# Substitutions in a minibinder against GPW/gp25

The target is GPW/gp25 from Alphaproteobacteria, possibly a single domain of the protein.

Target sequence: MDRNDGQPLKGWPHVQQSIAVILMTPIGSRVMRRDFGSEVPLLIDRPMTSQVVLALYAAVADALARWEPRFRLVGVQMAQPTASGAITIRVRGEYQGDIVDTDVEMT

Starting minibinder: MSEEFRKLLREFAEVFRESQPGNDEEIVEEFIEVAKKLDPNDPAVVRALRRLLEIMKNSDNPEFRAAFFQGMKEVFRELVEREEEQ

This is the structural model for those sequences.
């Protein structure tokens, strides 16, 4: 019963931050949560061949399904590095009945 | 084309049909045609497809399965278009 009447989506900023942390954290990099994170950091430095793009999509979908189930992934897009040299991944999905986008800046 | 790749395609089609009421057989056929043009002998492609299938199958939410399938189809279509330009 969360029909949007012009109010911000409940909890979306926390979910945005969760998504960013999950995708930026290499699996095995946390001492206390070795399985937390994603394979995305391992893939983002590779040439963007079709196979790498497919692997990237699977890595994002797998990580978010596991660690942020409130968000349902629909699409992923890669952007060229920003002025800071970071690569941005645009993540599109469904949250509480709405289609939303969030950008995750990878190093 | 590997036997595992063929099995994965059949399972994707079955899961989609269970998640999509109606007669959207053309969508299933399009997905199969696009997926067959990926490199079926590339272990990385097979691993990625297996992971995507498991994500789709492990969901109890039919709406998620349908949305995930559609998103995956869009990604596959773009990949095939890149390979056909080679």
């Amino acid at each position: 019963m969360d029909r949007n009447d012009g109010q911000p989506l409940k909890g979306w900023p926390h979910v945005q931050q969760s998504i960013a942390v999950i995708l930026m954290t290499p699996i095995g990099s946390r001492v206390m949560r070795r399985d937390f994170g994603s394979e995305v950091p391992l893939l983002i430095d590779r040439p963007m061949t079709s196979q790498v793009v497919l692997a990237l999509y699977a890595a994002v979908a797998d990580a978010l399904a596991r660690w942020e189930p409130r968000f349902r992934l629909v699409g992923v897009q890669m952007a060229q590095p920003t002025a800071s040299g970071a690569i941005t991944i645009r993540v599109r999905g469904e949250y509480q009945g709405d289609i939303v986008d969030t950008d995750v800046e990878m190093t | 084309m590997s036997e595992e790749f063929r099995k994965l395609l059949r399972e994707f089609a079955e899961v989609f049909r269970e998640s999509q009421p109606g007669n959207d057989e053309e969508i299933v056929e399009e997905f199969i045609e696009v997926a067959k043009k990926l490199d079926p002998n590339d272990p990385a492609v097979v691993r990625a497809l297996r992971r995507l299938l498991e994500i789709m199958k492990n969901s109890d939410n039919p709406e998620f399965r349908a949305a995930f399938f559609q998103g995956m189809k869009e990604v596959f279509r773009e990949l095939v278009e890149r390979e056909e330009e080679q």

All structures and binding outcomes here are computational predictions, and none has been measured.

Trial 1. The substitution F68E puts a glutamate in the binder's fourth helix, in place of a phenylalanine that rests against the target's A61. By the model, the variant is less likely to bind than the starting design, which remains the running best. No reliable pose emerges, so the glutamate's contacts are unknown. A reasonable inference is that a nonpolar patch is better covered by a ring than by a carboxylate, which is costly to strip of water.

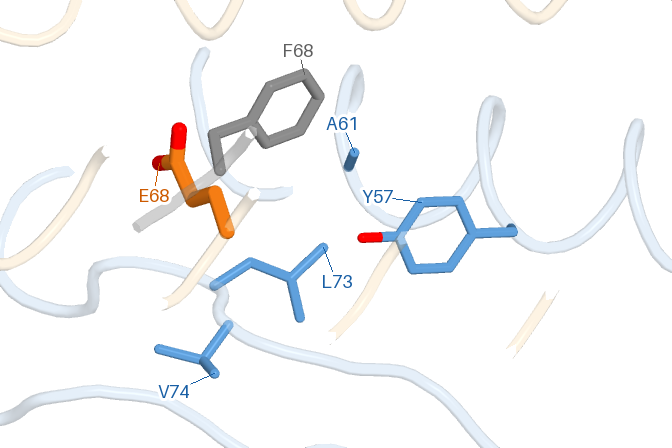
F68E beside the target's Y57, A61, L73 and V74, with the old side chain in gray, the new one in orange and target residues in blue. Here and below, any dashes link polar atoms that lie close in one sampled model; only those that persist from model to model count as bonds in the text.

Trial 2. Further along that helix, the binder's V75 lies against the target's Y57, and V75I lengthens it by one carbon. The predicted likelihood of binding is essentially unchanged, and the valine stays. The complex is too uncertain to show where the isoleucine sits, though a tie is unsurprising for two branched, nonpolar side chains.

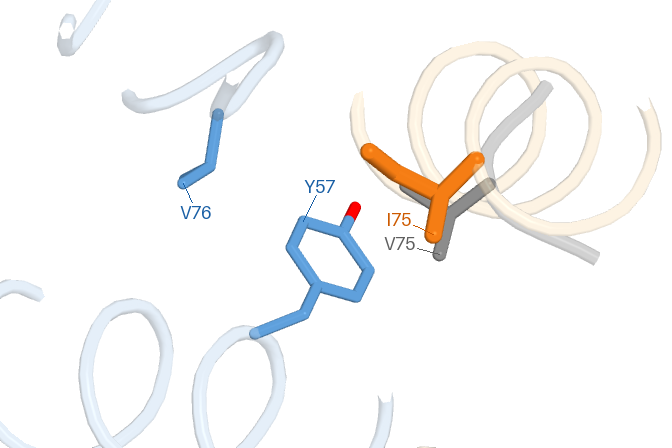
V75I with the target's Y57 and V76.

Trial 3. I55M and N61A are made together. The binder's I55, in the third helix, contacts the target's A61 and D62, while its N61, in the following loop, only grazes the target's R72. The model finds the pair less likely to bind, and neither is kept. Without a trustworthy pose, the cause stays open. A flexible methionine may fit less snugly than isoleucine, or the loop may need its asparagine to hold its shape.

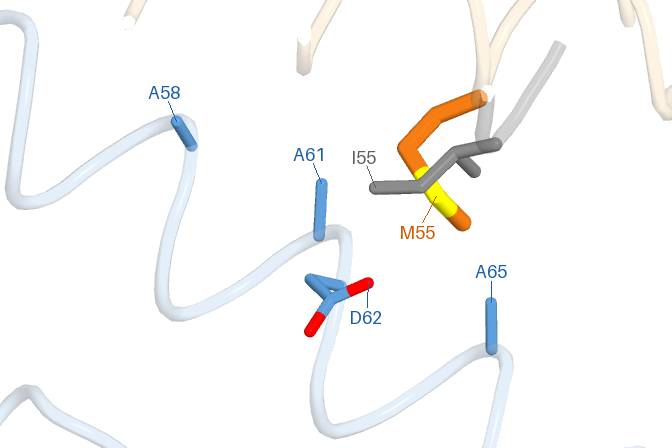
I55M with the target's A58, A61, D62 and A65.

Trial 4. V28I enlarges a valine in the binder's second helix that has no consistent contact with the target. This design is more likely to bind, by the model, and becomes the running best. The isoleucine makes no lasting contact either, so the interface offers no explanation. The extra carbon may improve packing within the binder and steady the helices that do meet the target.

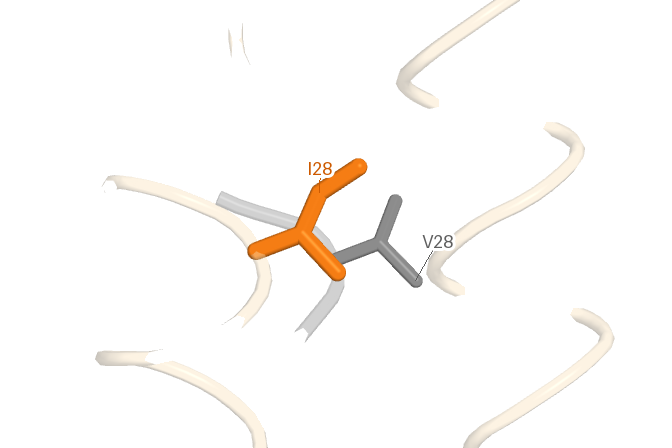
V28I, with no target residue near enough to draw.

Trial 5. A44E and A48S replace two alanines about a turn apart in the binder's third helix. The first has no regular partner on the target, and the second touches the target's L54. Together they make binding more likely in the model, and both join V28I in the running best. The binder's E44 now reaches the target's A55, while S48 keeps the contact with L54. The longer glutamate may extend the edge of the interface, and serine is small enough to fit where alanine did, but their contributions cannot be separated.

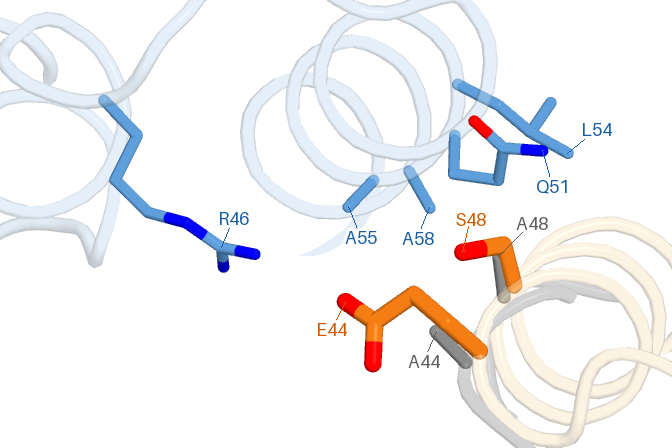
A44E and A48S with the target's R46, Q51, L54, A55 and A58.

Trial 6. S48L exchanges the binder's new serine, which sits against the target's L54, for leucine. The model judges the result far less likely to bind, so serine is retained. The leucine touches the target's L54 and A55, and the binder's S59 gains a hydrogen bond to the target's R72. However, the binder's E44, V45 and R51 lose their packing against the target's A55, L54 and A58, respectively. The helices probably approach so closely here that alanine or serine fits, whereas leucine wedges them apart.

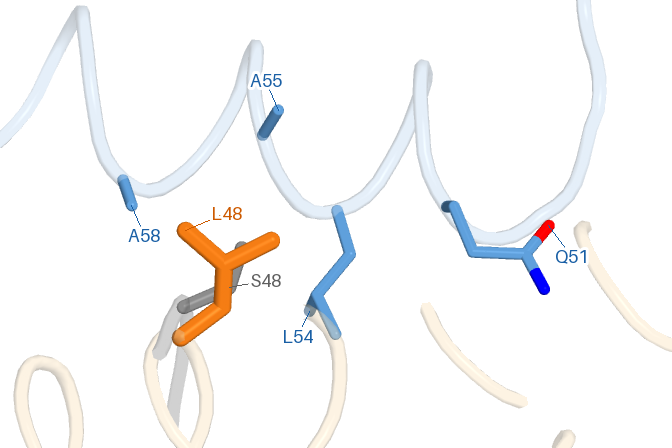
S48L with the target's Q51, L54, A55 and A58.

Trial 7. The binder's L52, one turn further on, nestles against the target's Y57 and A58, and L52Q makes it a glutamine. Binding becomes much less likely by the model, and the running best stands. The variant cannot be placed on the target with confidence. Glutamine is close to leucine in size, so polarity is the likelier problem: an amide buried against a ring and a methyl group gives up water and may find little to bond with instead.

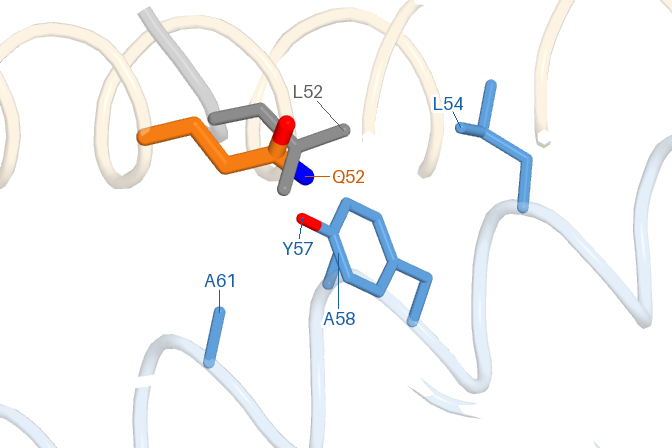
L52Q with the target's L54, Y57, A58 and A61.

Trial 8. R51S is combined with A67I. The binder's R51 forms salt bridges with the target's E39 and D62 and lies across its A58, while the binder's A67, in the fourth helix, just brushes the target's V74. The variant is far less likely to bind, according to the model, and is set aside. The isoleucine makes fuller contact with V74, but the serine hardly reaches A58 and the salt bridges are gone. Removing a positive charge from between the target's acidic side chains is the more plausible cause, although neither substitution is tested alone.

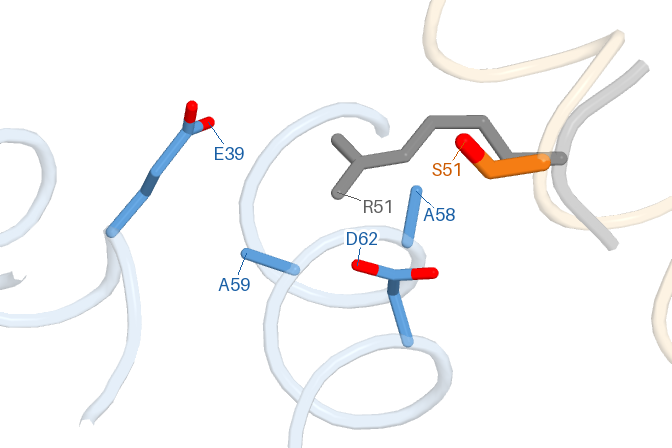
R51S with the target's E39, A58, A59 and D62.

Trial 9. I55F places an aromatic ring where the binder's isoleucine meets the target's A61 and D62. By the model, this design is far more likely to bind, and it becomes the running best, carrying V28I, A44E and A48S with it. The phenylalanine lies over the target's A61 and A65. The binder's F68 now packs against the target's Y57, and the backbone of its M72 recovers a hydrogen bond to that tyrosine seen in the starting design. In exchange, the binder's E44 leaves the target's A55, and its R82 loses a hydrogen bond to the backbone of the target's M48. Alanines leave a shallow nonpolar surface on a helix, and a broad, rigid ring probably covers it better than isoleucine or methionine can.

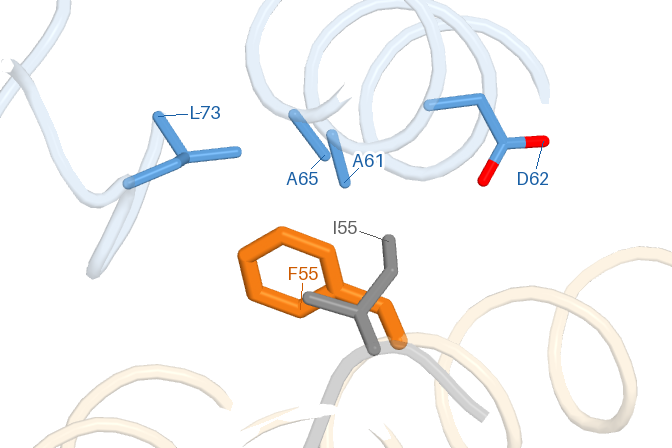
I55F with the target's A61, D62, A65 and L73.

Trial 10. A67E puts a glutamate where the binder's alanine makes only glancing contact with the target's V74. The model rates the variant about as likely to bind as the running best, which keeps its alanine. The glutamate lies against the target's V74 and I99, presumably using its nonpolar stem while the charge stays in water. Added contact at the rim need not bring a predicted gain.

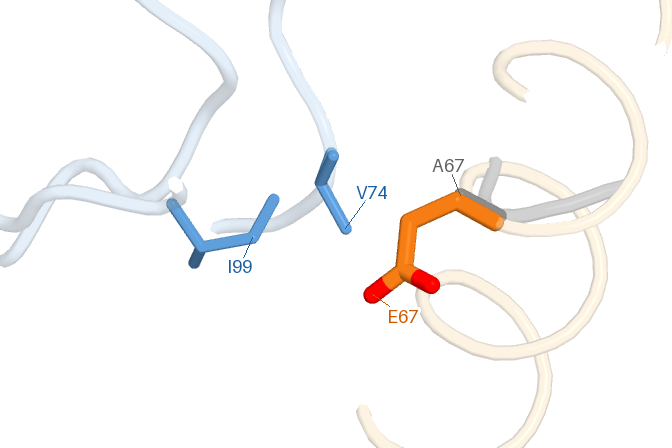
A67E with the target's V74 and I99.

Trial 11. A35S adds a hydroxyl to an alanine in the binder's second helix that makes no sustained contact with the target. The design comes out far less likely to bind in the model and is dropped. The serine also stays clear of the target, while the binder's E44 regains the target's A55 and its R47 forms a salt bridge with the target's E39. These contacts do not explain the loss. Serine favors a helix less than alanine does and is awkward in a nonpolar core, so the binder's own fold may be disturbed.

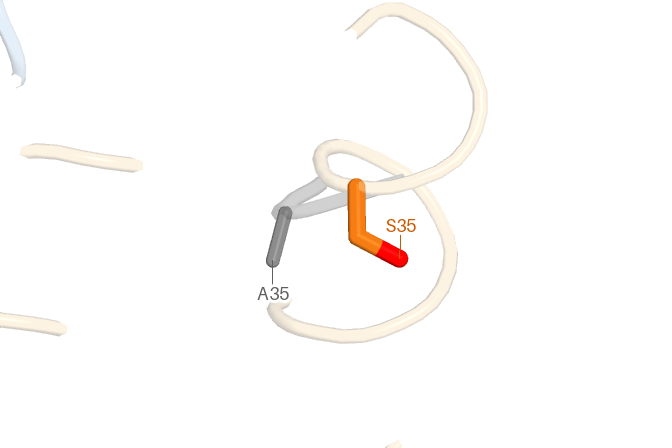
A35S, with the old binder superposed on the new pose and no target residue close enough to draw.

Trial 12. V46F and F64A are introduced together. The binder's V46, in the third helix, has no persistent target contact, whereas F64, in the fourth, rests on R72 and L73 in a strand of the target. The modelled likelihood of binding falls sharply, and the running best is unchanged. The new F46 does not engage the target, and A64 only skims the target's E94. Losing the ring probably uncovers the strand, and the bulk at position 46 may also strain the binder, but the pair does not show how the cost divides.

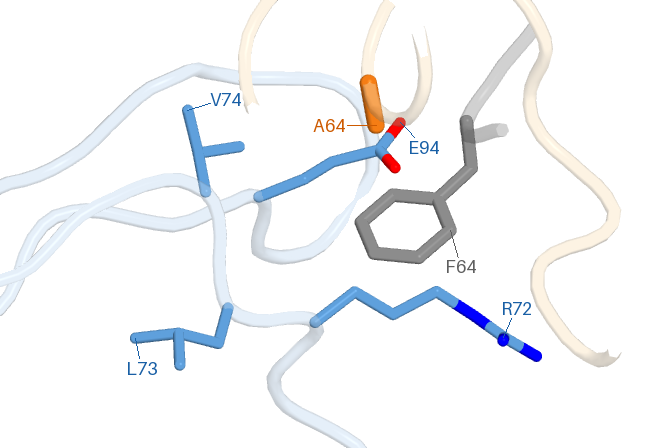
F64A with the target's R72, L73, V74 and E94.

Trial 13. M72I and L79V both alter the binder's fourth helix. M72 packs against the target's Y57 and hydrogen bonds to it through the backbone, and L79 spans the target's S50, V53 and L54. With these substitutions the model considers binding far less likely, and both are discarded. I72 still touches Y57 but lacks the hydrogen bond, and V79 no longer reaches L54. The binder's L49 and L52 now contact that leucine and its R47 pairs with the target's E39, while its F64 slips off the target's L73. Both new side chains branch next to the backbone and have less reach, so either could change how the helix seats.

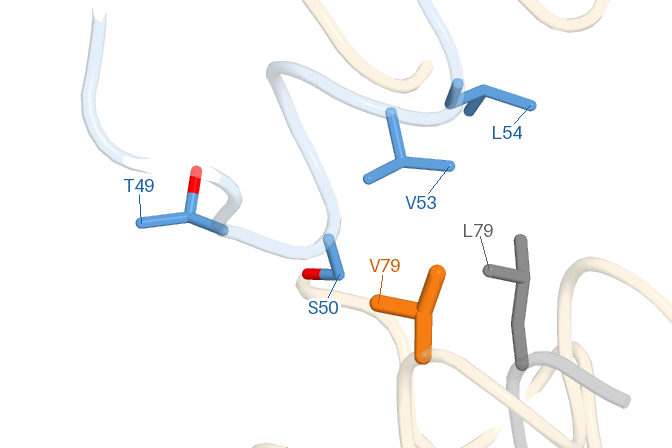
L79V with the target's T49, S50, V53 and L54.

Trial 14. P21E is paired with F64A. The binder's P21 is a loop residue without a steady target partner, and its F64 covers the target's R72 and L73. This combination is less likely to bind, by the model, and is not carried forward. E21 remains off the interface, and A64 keeps R72 but loses L73. The missing ring is again a suspect, though replacing proline could also loosen the loop.

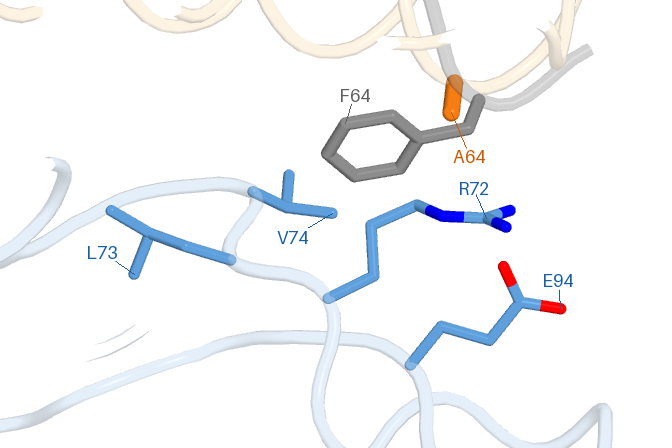
F64A, made alongside P21E, with the target's R72, L73, V74 and E94.

Trial 15. Here F64A, which removes the binder's ring from the target's R72 and L73, comes with E85A, at a position near the binder's C terminus that has no stable target contact. The model makes this variant less likely to bind than the running best, which stays in place. A85 finds no partner, and A64 touches R72 without L73. F64A is never isolated, but a predicted loss with three different companions suggests that the ring matters. The steeper fall in trial 12 may reflect an added cost from V46F.

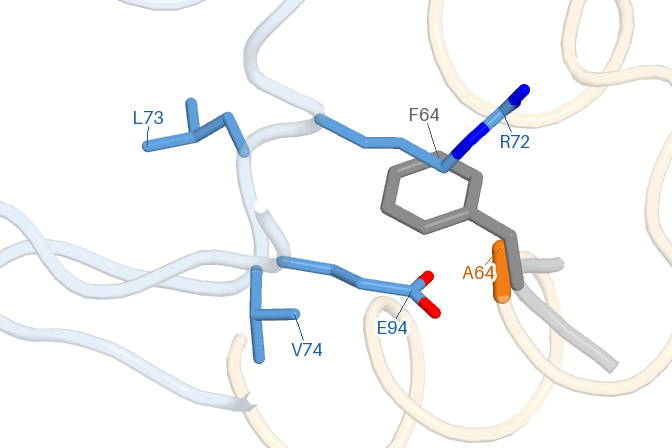
F64A, made alongside E85A, with the target's R72, L73, V74 and E94.

Trial 16. K7R swaps one basic residue for another in the binder's first helix, where the lysine has no regular contact with the target. The design is neither more nor less likely to bind to any clear degree in the model, and lysine is kept. The arginine likewise stays off the target, and conserving the charge at such a site probably changes little.

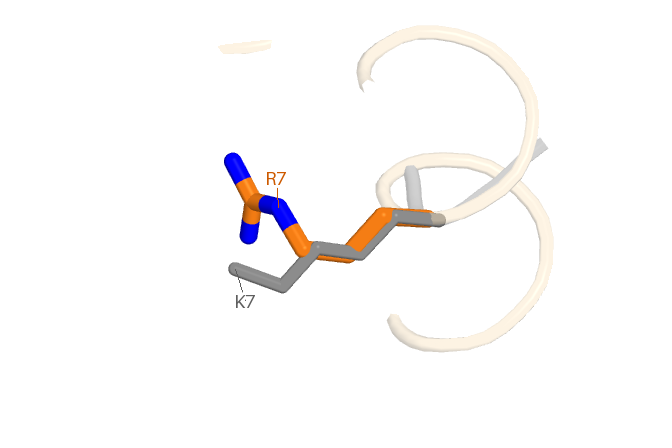
K7R, with no target residue within drawing range.

Trial 17. L53A trims a leucine in the binder's third helix that has no lasting contact with the target. The predicted chance of binding stays about level, and the running best is retained. The alanine does not engage the target either. Although it adjoins the binder's L52, this position points elsewhere around the helix, and alanine presumably preserves the helical backbone.

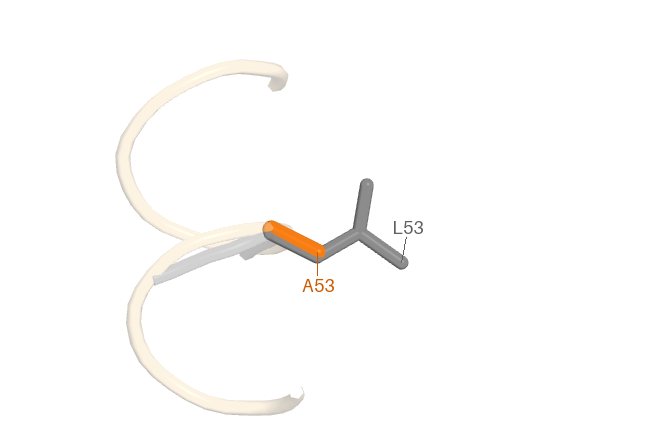
L53A, with no target residue near enough to show.

Trial 18. F76W enlarges a ring in the binder's fourth helix that sits against the target's L54 and Y57. By the model, the variant is much less likely to bind, so phenylalanine stays. The tryptophan touches the target's S50 and L54 and hydrogen bonds to the backbone of S50, but loses Y57, as does the backbone hydrogen bond from the binder's M72. The binder's L38 gains the target's S50 and Q51, and its R47 forms a salt bridge with the target's E39. The larger ring seems to shift the binder, trading a good fit around Y57 for less useful contacts.

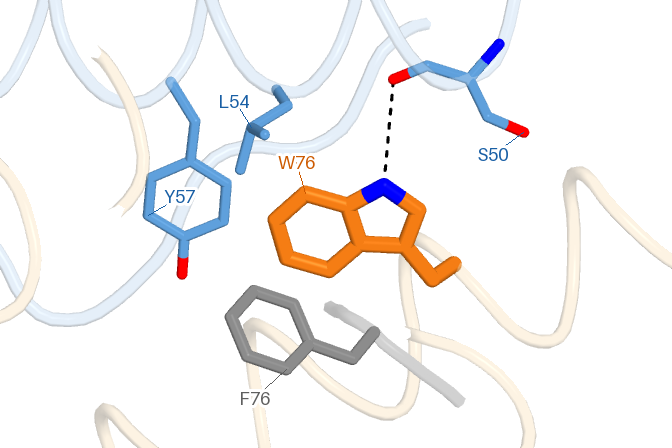
F76W with the target's S50, L54 and Y57.

The best design overall is the one from trial 9, carrying V28I, A44E, A48S and I55F. By the model it is far more likely to bind than the starting design, and its interface is predicted with confidence.

Final sequence: MSEEFRKLLREFAEVFRESQPGNDEEIIEEFIEVAKKLDPNDPEVVRSLRRLLEFMKNSDNPEFRAAFFQGMKEVFRELVEREEEQ

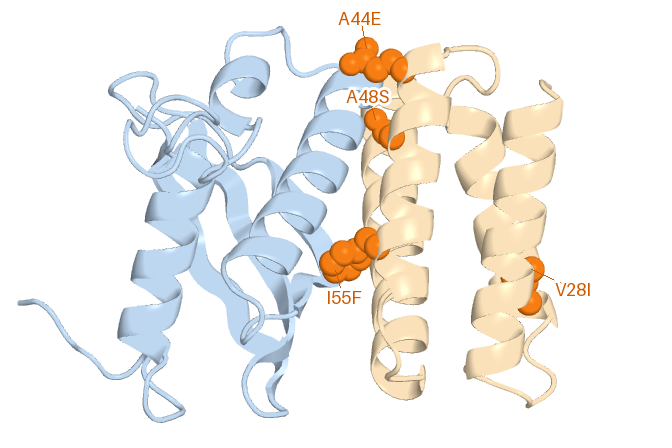
The final complex, with the target in pale blue, the binder in pale orange and the side chains that differ from the start as orange spheres.

The predictions favor a binder that covers the nonpolar face of the target's helix from S50 to A65. At its center, the target's L54 and Y57 are surrounded by the binder's L52, F68, M72, V75, F76 and L79, with leucine preferred to glutamine at 52 and phenylalanine to tryptophan at 76. The clearest gain comes from phenylalanine at binder position 55, over the target's A61 and A65. A ring at position 64 also appears useful against the target's R72 and L73. Position 48 needs a small side chain, and in the final model its serine both touches the target's L54 and hydrogen bonds to the backbone of the target's A55.

Around this core, the predictions favor arginine at binder position 51, facing the target's E39 and D62. The final model also pairs the binder's E44, E78 and E83 with the target's R46, Q77 and S50, respectively, though none of these interactions is tested alone. Away from the interface, isoleucine at 28 and alanine at 35 are preferred, perhaps for the binder's fold, while positions 7, 53 and, at the rim, 67 tolerate the single substitutions tried. The changes to avoid, by the model, are polar or charged groups at 52 and 68, extra bulk at 48 and 76, and shortening 72 and 79 together.